Side-chain replacements in a minibinder against a Leptospira protein

The target was the nucleoid-associated protein CH371_09985 from Leptospira, possibly a single domain of it.

Target sequence: MFGGKSLDNLKQMNQMRVRMKRLEKELESLSFEGKSKNDLVVCIADGKQVVQEIKIEDSLLAKNDKKLLQKSIKQAVNQAMEAAQKVAEEKMGEFRELLS

Starting minibinder: DDDREAIRKLYELYRRYVRERRDGDEPKSEELRGLARELLKEIARKSKNPRIRRAARFLLALIEEGSPFIAFRLVKAFYEAAVSQ

The predicted pose of the binder on its target:
């Protein structure tokens, strides 16, 4: 039986789709910085957790210390990823309400 | 309850799907995606809660249109909504 529920569902689906696409664009526009100890490596990631840039201090390269370099990169990347993940989860809260 | 457990399994399947995709294991990632899709269809058909059935139908349509990143987040939001009830 055609009722308001079918039209309401279609409207809600379209609203959720628009919000999903808007959120994806918003996350792509966000930037998150992660840093290693002593700022030797800085990682910039976007809100979809794509690494955009890794900056390495010349002083770190001059040390010729492979383990310190690897650790510094991991620290910077992981910090940027955790920040991006937290914000993405916070922004998904609107969908949690709509899906309830 | 059955819905919460099914939705939790859906979330775990989708989390594994994204991980295997990131790691480059295409056959495994596609298998997991298929299992998650079928579980979501089951929820949409069999749940005794009409709100969960409706949400599952919306999610089915949306996760095919979004990137894997967004699709995972939508599945997670669905799980969080189910747990908070």
């Amino acid at each position: 039986m055609f009722g308001g529920k079918s039209l309401d569902n279609l409207k809600q689906m379209n609203q959720m789709r628009v919000r999903m696409k808007r959120l994806e664009k918003e996350l792509e526009s966000l930037s998150f910085e992660g840093k290693s100890k002593n700022d030797l490596v800085v990682c910039i990631a976007d809100g979809k957790q794509v690494v955009q840039e890794i900056k390495i201090e010349d002083s770190l390269l001059a040390k010729n210390d492979k383990k310190l370099l690897q650790k510094s990169i991991k620290q910077a990347v992981n910090q940027a990823m955790e920040a991006a993940q937290k914000v993405a989860e916070e922004k998904m809260g609107e969908f949690r309400e709509l899906l309830s | 309850d059955d819905d919460r457990e099914a939705i939790r399994k859906l979330y775990e399947l989708y989390r594994r799907y994204v991980r295997e995709r990131r790691d480059g294991d295409e056959p495994k990632s596609e298998e997991l995606r298929g299992l998650a899709r079928e579980l979501l269809k089951e929820i949409a058909r069999k749940s005794k809660n009409p709100r969960i059935r409706r949400a599952a139908r919306f999610l089915l349509a949306l996760i095919e249109e979004g990137s894997p990143f967004i699709a995972f987040r939508l599945v997670k939001a669905f799980y969080e909504a189910a747990v908070s009830q």

Every structure and outcome below came from computation, and no binding was tested experimentally.

The first mutant changed the binder's arginine 54 to glutamine and glutamine 85 to threonine. Arg54, in helix 3, had hydrogen-bonded to target Asn9 and Gln12, while the terminal Gln85 only brushed target Ser100. The mutant scored level with the starting design, which remained the baseline. Gln54 lost both hydrogen bonds and Thr85 made no lasting contact, suggesting that those bonds were dispensable.

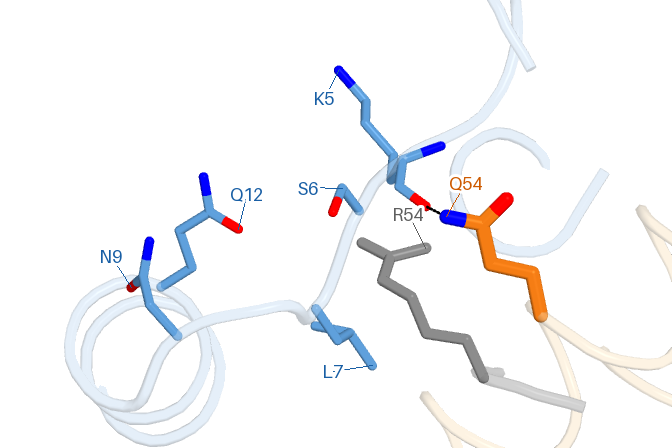
Arginine 54 to glutamine near target Asn9 and Gln12, with the old side chain gray, the new one orange and target residues blue. Throughout, dashed lines are the polar contacts of just the one model drawn; the text goes by what most predictions agree on, which may be fewer bonds.

In helix 4, isoleucine 70 went to tyrosine, arginine 73 to histidine and phenylalanine 78 to methionine. Ile70 had rested on target Met20 and Glu24, Arg73 had touched Met92 and hydrogen-bonded to Gln49, and Phe78 had grazed Leu99. This combination scored far below the baseline. No binding mode was predicted with confidence, though crowding by the tyrosine was one possible cause.

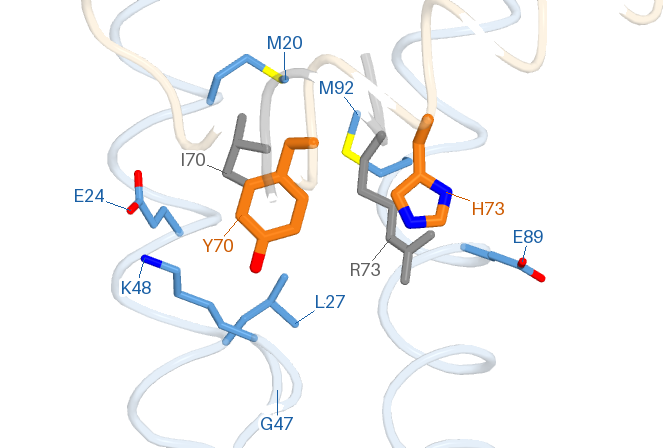
Isoleucine 70 to tyrosine and arginine 73 to histidine, with target Met20, Glu24 and Met92.

Another mutant paired phenylalanine 58 to serine with leucine 74 to asparagine. Phe58 had covered target Asn9, Gln12, Met13 and Met16, and Leu74 had met Met20, Met92 and Phe95. It scored far below the baseline and could not be placed reliably. Small polar side chains probably made poor partners for these largely hydrophobic patches.

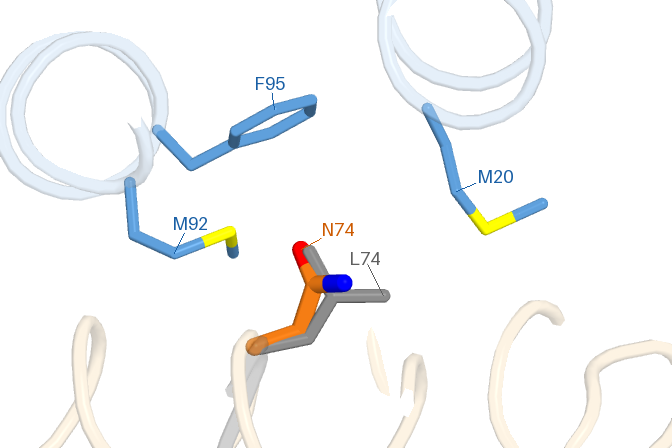
Leucine 74 to asparagine, overlaid on the baseline pose, with target Met20, Met92 and Phe95.

Phenylalanine 69 to leucine came with isoleucine 70 to arginine. Phe69 had lain against target Leu27 and Lys48, next to Ile70 on Met20 and Glu24. The pair scored far below the baseline, with an uncertain pose. Arginine might have reached Glu24, but bringing a long, charged chain against Met20 could have cost more.

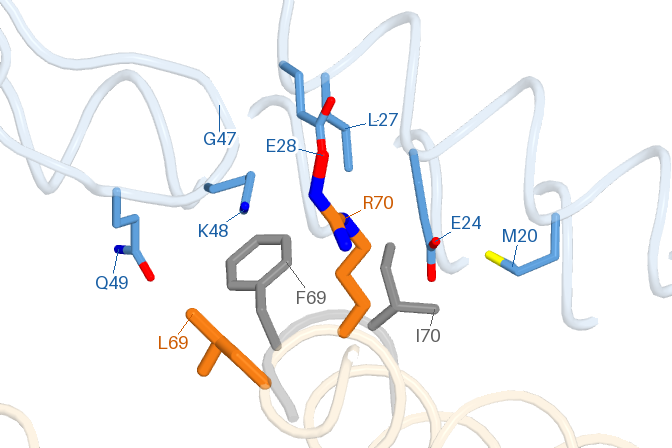
Phenylalanine 69 to leucine and isoleucine 70 to arginine, with target Met20, Glu24, Leu27 and Lys48.

Next came alanine 55 to tryptophan, arginine 73 to alanine and lysine 76 to asparagine. Ala55 had touched target Leu99, Arg73 had engaged Gln49 and Met92, and Lys76 had formed a salt bridge with Glu89. The result scored far below the baseline, and no dependable complex emerged. Added bulk beside Leu99 or the loss of two positive charges near Glu89 could have been responsible.

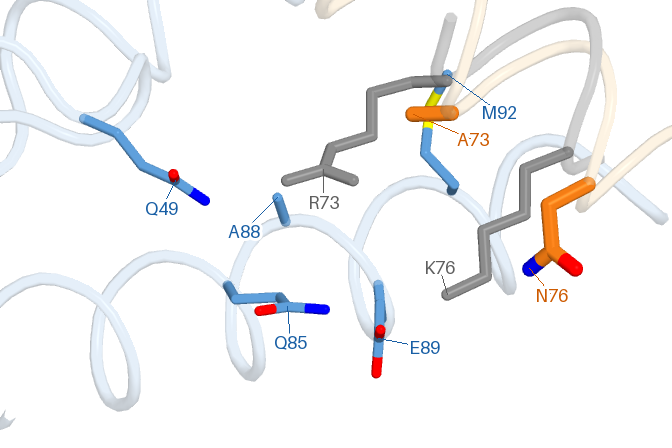
Arginine 73 to alanine and lysine 76 to asparagine, with target Gln49, Glu89 and Met92.

Arginine 51 to alanine was combined with glutamate 80 to isoleucine. Arg51 had only skimmed target Ser100, whereas Glu80 had formed a salt bridge with Arg96. This mutant scored far below the baseline, its placement unresolved. Losing the ion pair was a plausible cause, although that replacement was not tested alone.

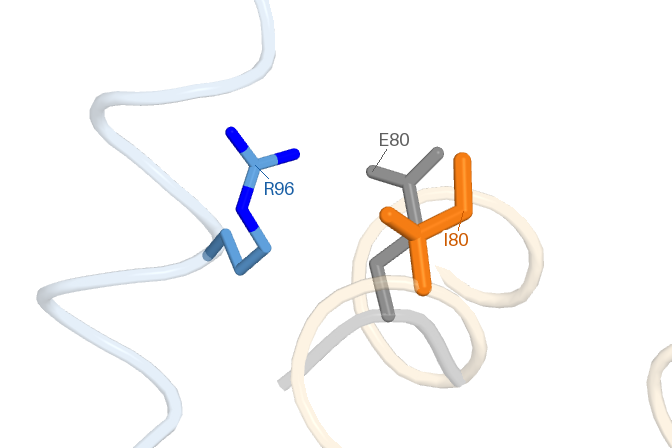
Glutamate 80 to isoleucine, overlaid on the baseline pose, with target Arg96.

Phenylalanine 58 to isoleucine was tried with glycine 66 to alanine. Phe58 had spanned target residues from Asn9 to Met16, and Gly66, in the loop between helices 3 and 4, had hardly reached Met20. Scoring far above the baseline, this mutant took its place. The pose shifted, with Ile58 now on target Leu98 and Leu99 and Ala66 against Met20. A compact hydrophobic side chain and an added methyl group may together have allowed a closer fit.

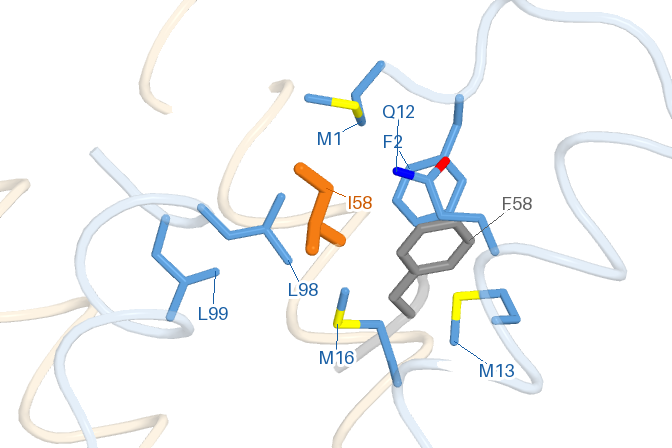
Phenylalanine 58 to isoleucine, with target Met13, Met16, Leu98 and Leu99.

On this background, alanine 61 went to phenylalanine, serine 67 to aspartate and alanine 77 to phenylalanine. The alanines had touched target Met13 and Arg96 respectively, and Ser67 had hydrogen-bonded to Glu24. The mutant scored above the baseline and was carried forward. Phe61 covered target Met13 and Arg17, Phe77 spread over Glu89, Met92 and Arg96, and Asp67 gained a salt bridge with Lys48. The extra buried surface and the ion pair presumably outweighed Asp67's proximity to the negative Glu28.

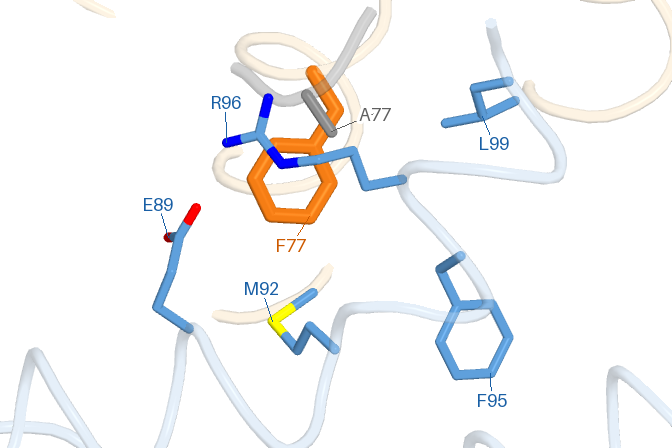
Alanine 77 to phenylalanine, with target Glu89, Met92 and Arg96.

In helix 3, alanine 55 to phenylalanine accompanied leucine 60 to phenylalanine. Ala55 had sat on target Leu99, and Leu60 had no persistent partner. These replacements scored below the baseline. Phe60 stayed clear of the target, while Phe55 touched Leu99 and the binder's Ile58, Leu59 and Leu74 all lost it, as though the ring had displaced its neighbors.

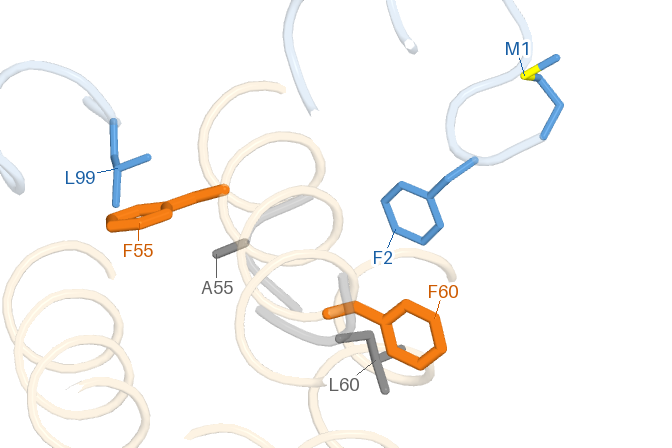
Alanine 55 to phenylalanine and leucine 60 to phenylalanine, with target Leu99.

Leucine 60 to phenylalanine was also paired with leucine 74 to tyrosine. Unlike Leu60, Leu74 lay in the interface, against target Met92, Phe95 and Leu99. The mutant scored far below the baseline. Tyr74 kept those partners and added Met20, while the binder's Ile58 lost Leu98. The contacts did not readily explain so large a drop, although a bulky ring bearing a hydroxyl may have suited this hydrophobic site poorly.

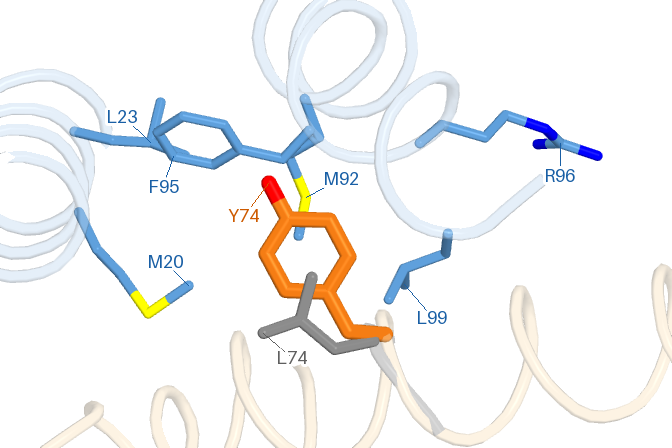
Leucine 74 to tyrosine, with target Met20, Met92, Phe95 and Leu99.

Helix 4 then received phenylalanine 69 to tyrosine, isoleucine 70 to valine and lysine 76 to arginine. Phe69 had touched target Lys48 and Gln49, Ile70 had contacted Met20, Leu23, Glu24 and Met92, and Lys76 had lain near the like-charged Arg96. This set scored above the baseline and replaced it. Tyr69 hydrogen-bonded to Gln49 and reached Leu27, Val70 kept all its predecessor's partners but Leu23, and Arg76 formed a salt bridge with Glu89 while remaining near Arg96. New polar bonds with little loss of packing probably accounted for the gain.

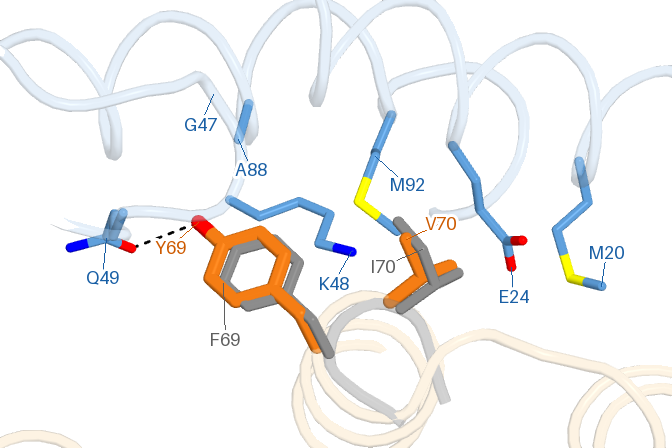
Phenylalanine 69 to tyrosine and isoleucine 70 to valine, with target Met20, Glu24, Lys48 and Gln49.

At the end of helix 3, glutamate 65 to tyrosine was joined by alanine 66 to histidine. Glu65 had made a salt bridge with target Arg17 and a backbone hydrogen bond to Lys21, and Ala66 had abutted Met20. The pair scored far below the baseline. Tyr65 made neither bond, and His66 lay against Arg17 and Met20, possibly too large for that space.

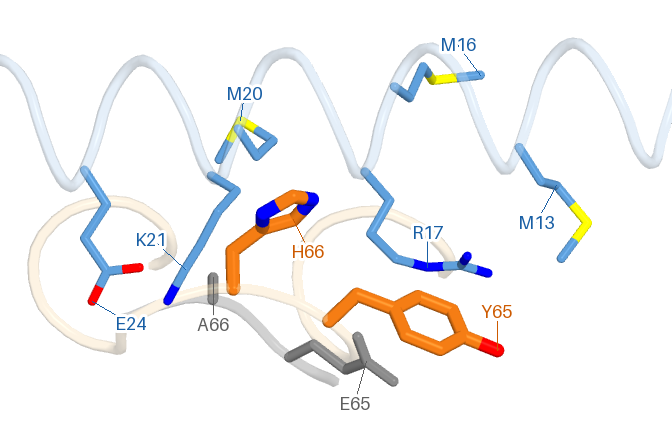
Glutamate 65 to tyrosine and alanine 66 to histidine, with target Arg17, Met20 and Lys21.

A further mutant combined leucine 62 to tryptophan, glutamate 65 to tyrosine and arginine 73 to phenylalanine. Leu62 had contacted target Met16, Arg17 and Met20, while Glu65 and Arg73 had formed salt bridges with Arg17 and Glu89 respectively. It scored below the baseline. Trp62 extended to target Phe95, Leu98 and Leu99, and Phe73 lay across Gln85, Ala88, Glu89 and Met92, but both bridges disappeared. Wider aromatic contact apparently did not compensate.

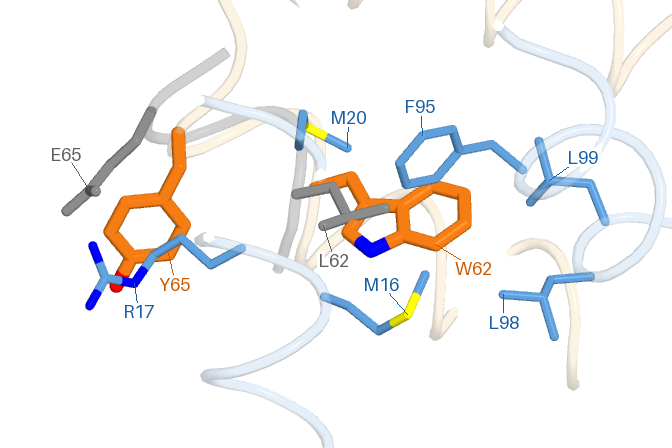
Leucine 62 to tryptophan and glutamate 65 to tyrosine, with target Met16, Arg17, Met20 and Phe95.

Leucine 62 to alanine was made alongside phenylalanine 78 to leucine and alanine 81 to glycine. Leu62 had covered target Met16, Arg17 and Met20, Phe78 had grazed Leu99, and Ala81 had touched Ser100. The combination scored far below the baseline. Ala62 retained only Met20, Leu78 remained marginal and Gly81 lost contact. The smaller residues probably left gaps, and glycine may also have loosened helix 4.

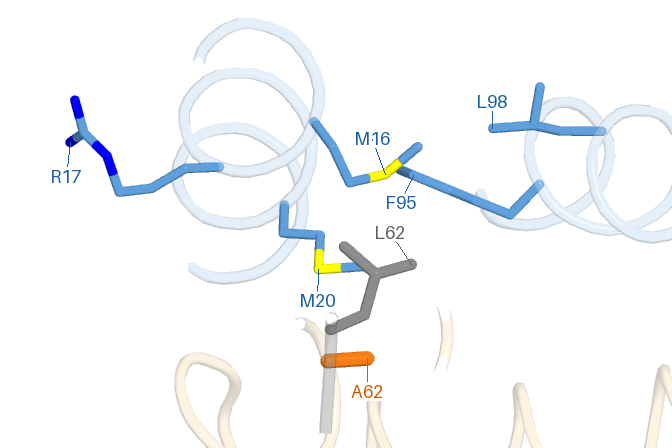
Leucine 62 to alanine, with target Met16, Arg17 and Met20.

Alanine 55 to valine, arginine 73 to lysine and phenylalanine 77 to tyrosine were tested together. Ala55 had touched target Leu99, Phe77 had covered Glu89, Met92 and Arg96, and Arg73 had engaged Gln85, Ala88, Glu89 and Met92. The mutant scored about the same as the baseline and was not adopted. Val55 stayed on Leu99, Lys73 kept Met92 and the Glu89 salt bridge, and Tyr77 added a hydrogen bond to Glu89. Preserving charge and approximate shape seemed sufficient.

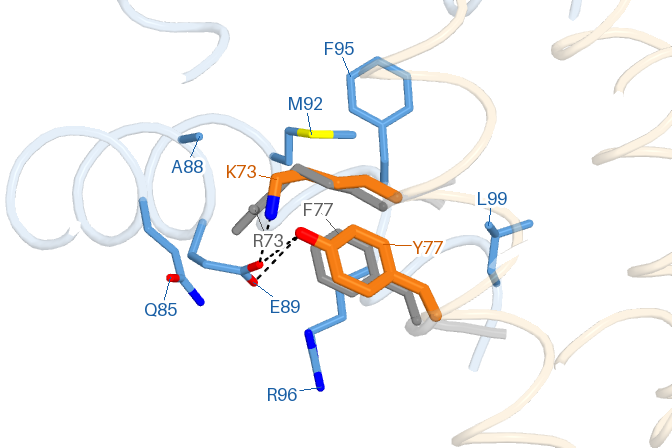
Arginine 73 to lysine and phenylalanine 77 to tyrosine, with target Glu89, Met92 and Arg96.

Arginine 51 to glycine came with glutamate 65 to arginine and aspartate 67 to glutamate. Arg51 had brushed target Ser100, while Glu65 and Asp67 had paired with Arg17 and Lys48 respectively. This mutant scored far below the baseline and lacked a trustworthy pose. Arg65 could have been repelled by target Arg17 and Lys21, though the other replacements may have contributed.

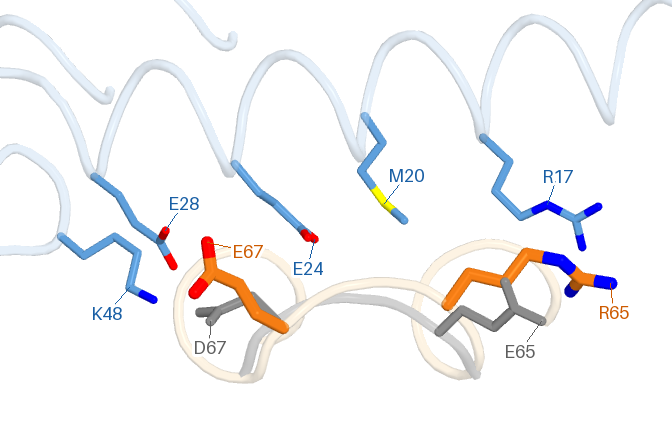
Glutamate 65 to arginine and aspartate 67 to glutamate, overlaid on the baseline pose, with target Arg17, Glu24 and Lys48.

Alanine 66 to histidine was combined with leucine 74 to phenylalanine and phenylalanine 78 to lysine. Ala66 had met target Met20, Leu74 had rested on Met92, Phe95 and Leu99, and Phe78 had skirted Leu99. The result scored far below the baseline, with no clear binding mode. Enlarging positions 66 and 74 may have crowded the interface, and lysine put a charge near a hydrophobic surface.

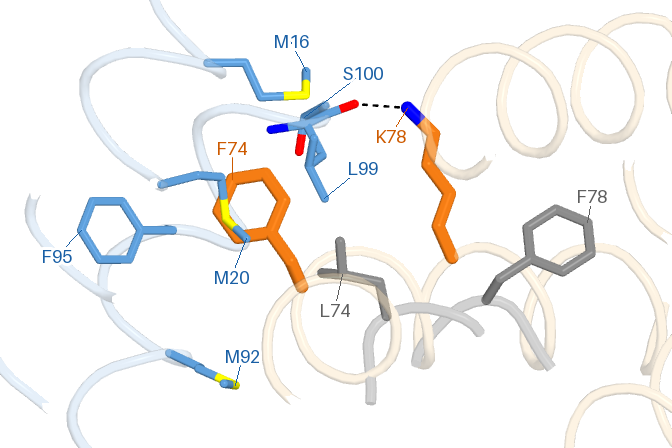
Leucine 74 to phenylalanine and phenylalanine 78 to lysine, with target Met92, Phe95 and Leu99.

The best design overall carried Ile58, Phe61, Ala66, Asp67, Tyr69, Val70, Arg76 and Phe77. It scored far above the start, and its interface was predicted with confidence.

Final minibinder: DDDREAIRKLYELYRRYVRERRDGDEPKSEELRGLARELLKEIARKSKNPRIRRAARILLFLIEEADPYVAFRLVRFFYEAAVSQ

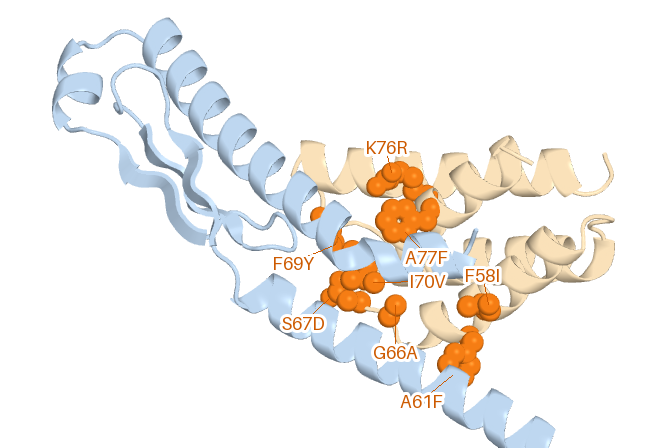
The final complex, with the target pale blue, the binder pale orange and side chains that differ from the start as orange spheres.

The predictions favored a closely fitted hydrophobic center, supplied by binder helices 3 and 4, over target Met13, Met16, Met20, Met92, Phe95, Leu98 and Leu99. This meant medium aliphatic side chains at binder positions 58, 62, 70 and 74, small ones at 55 and 66, and aromatic rings at 61, 69 and 77. Around that center they favored complementary charges, with acidic binder residues at 65, 67 and 80 facing target Arg17, Lys48 and Arg96, and basic ones at 73 and 76 facing Glu89. They disfavored large rings at 55, 62, 66, 70 and 74, polar or shortened residues in the center, and broken salt bridges to Arg17, Glu89 or Arg96. Because every mutant carried several replacements, these preferences remained inferences from combinations.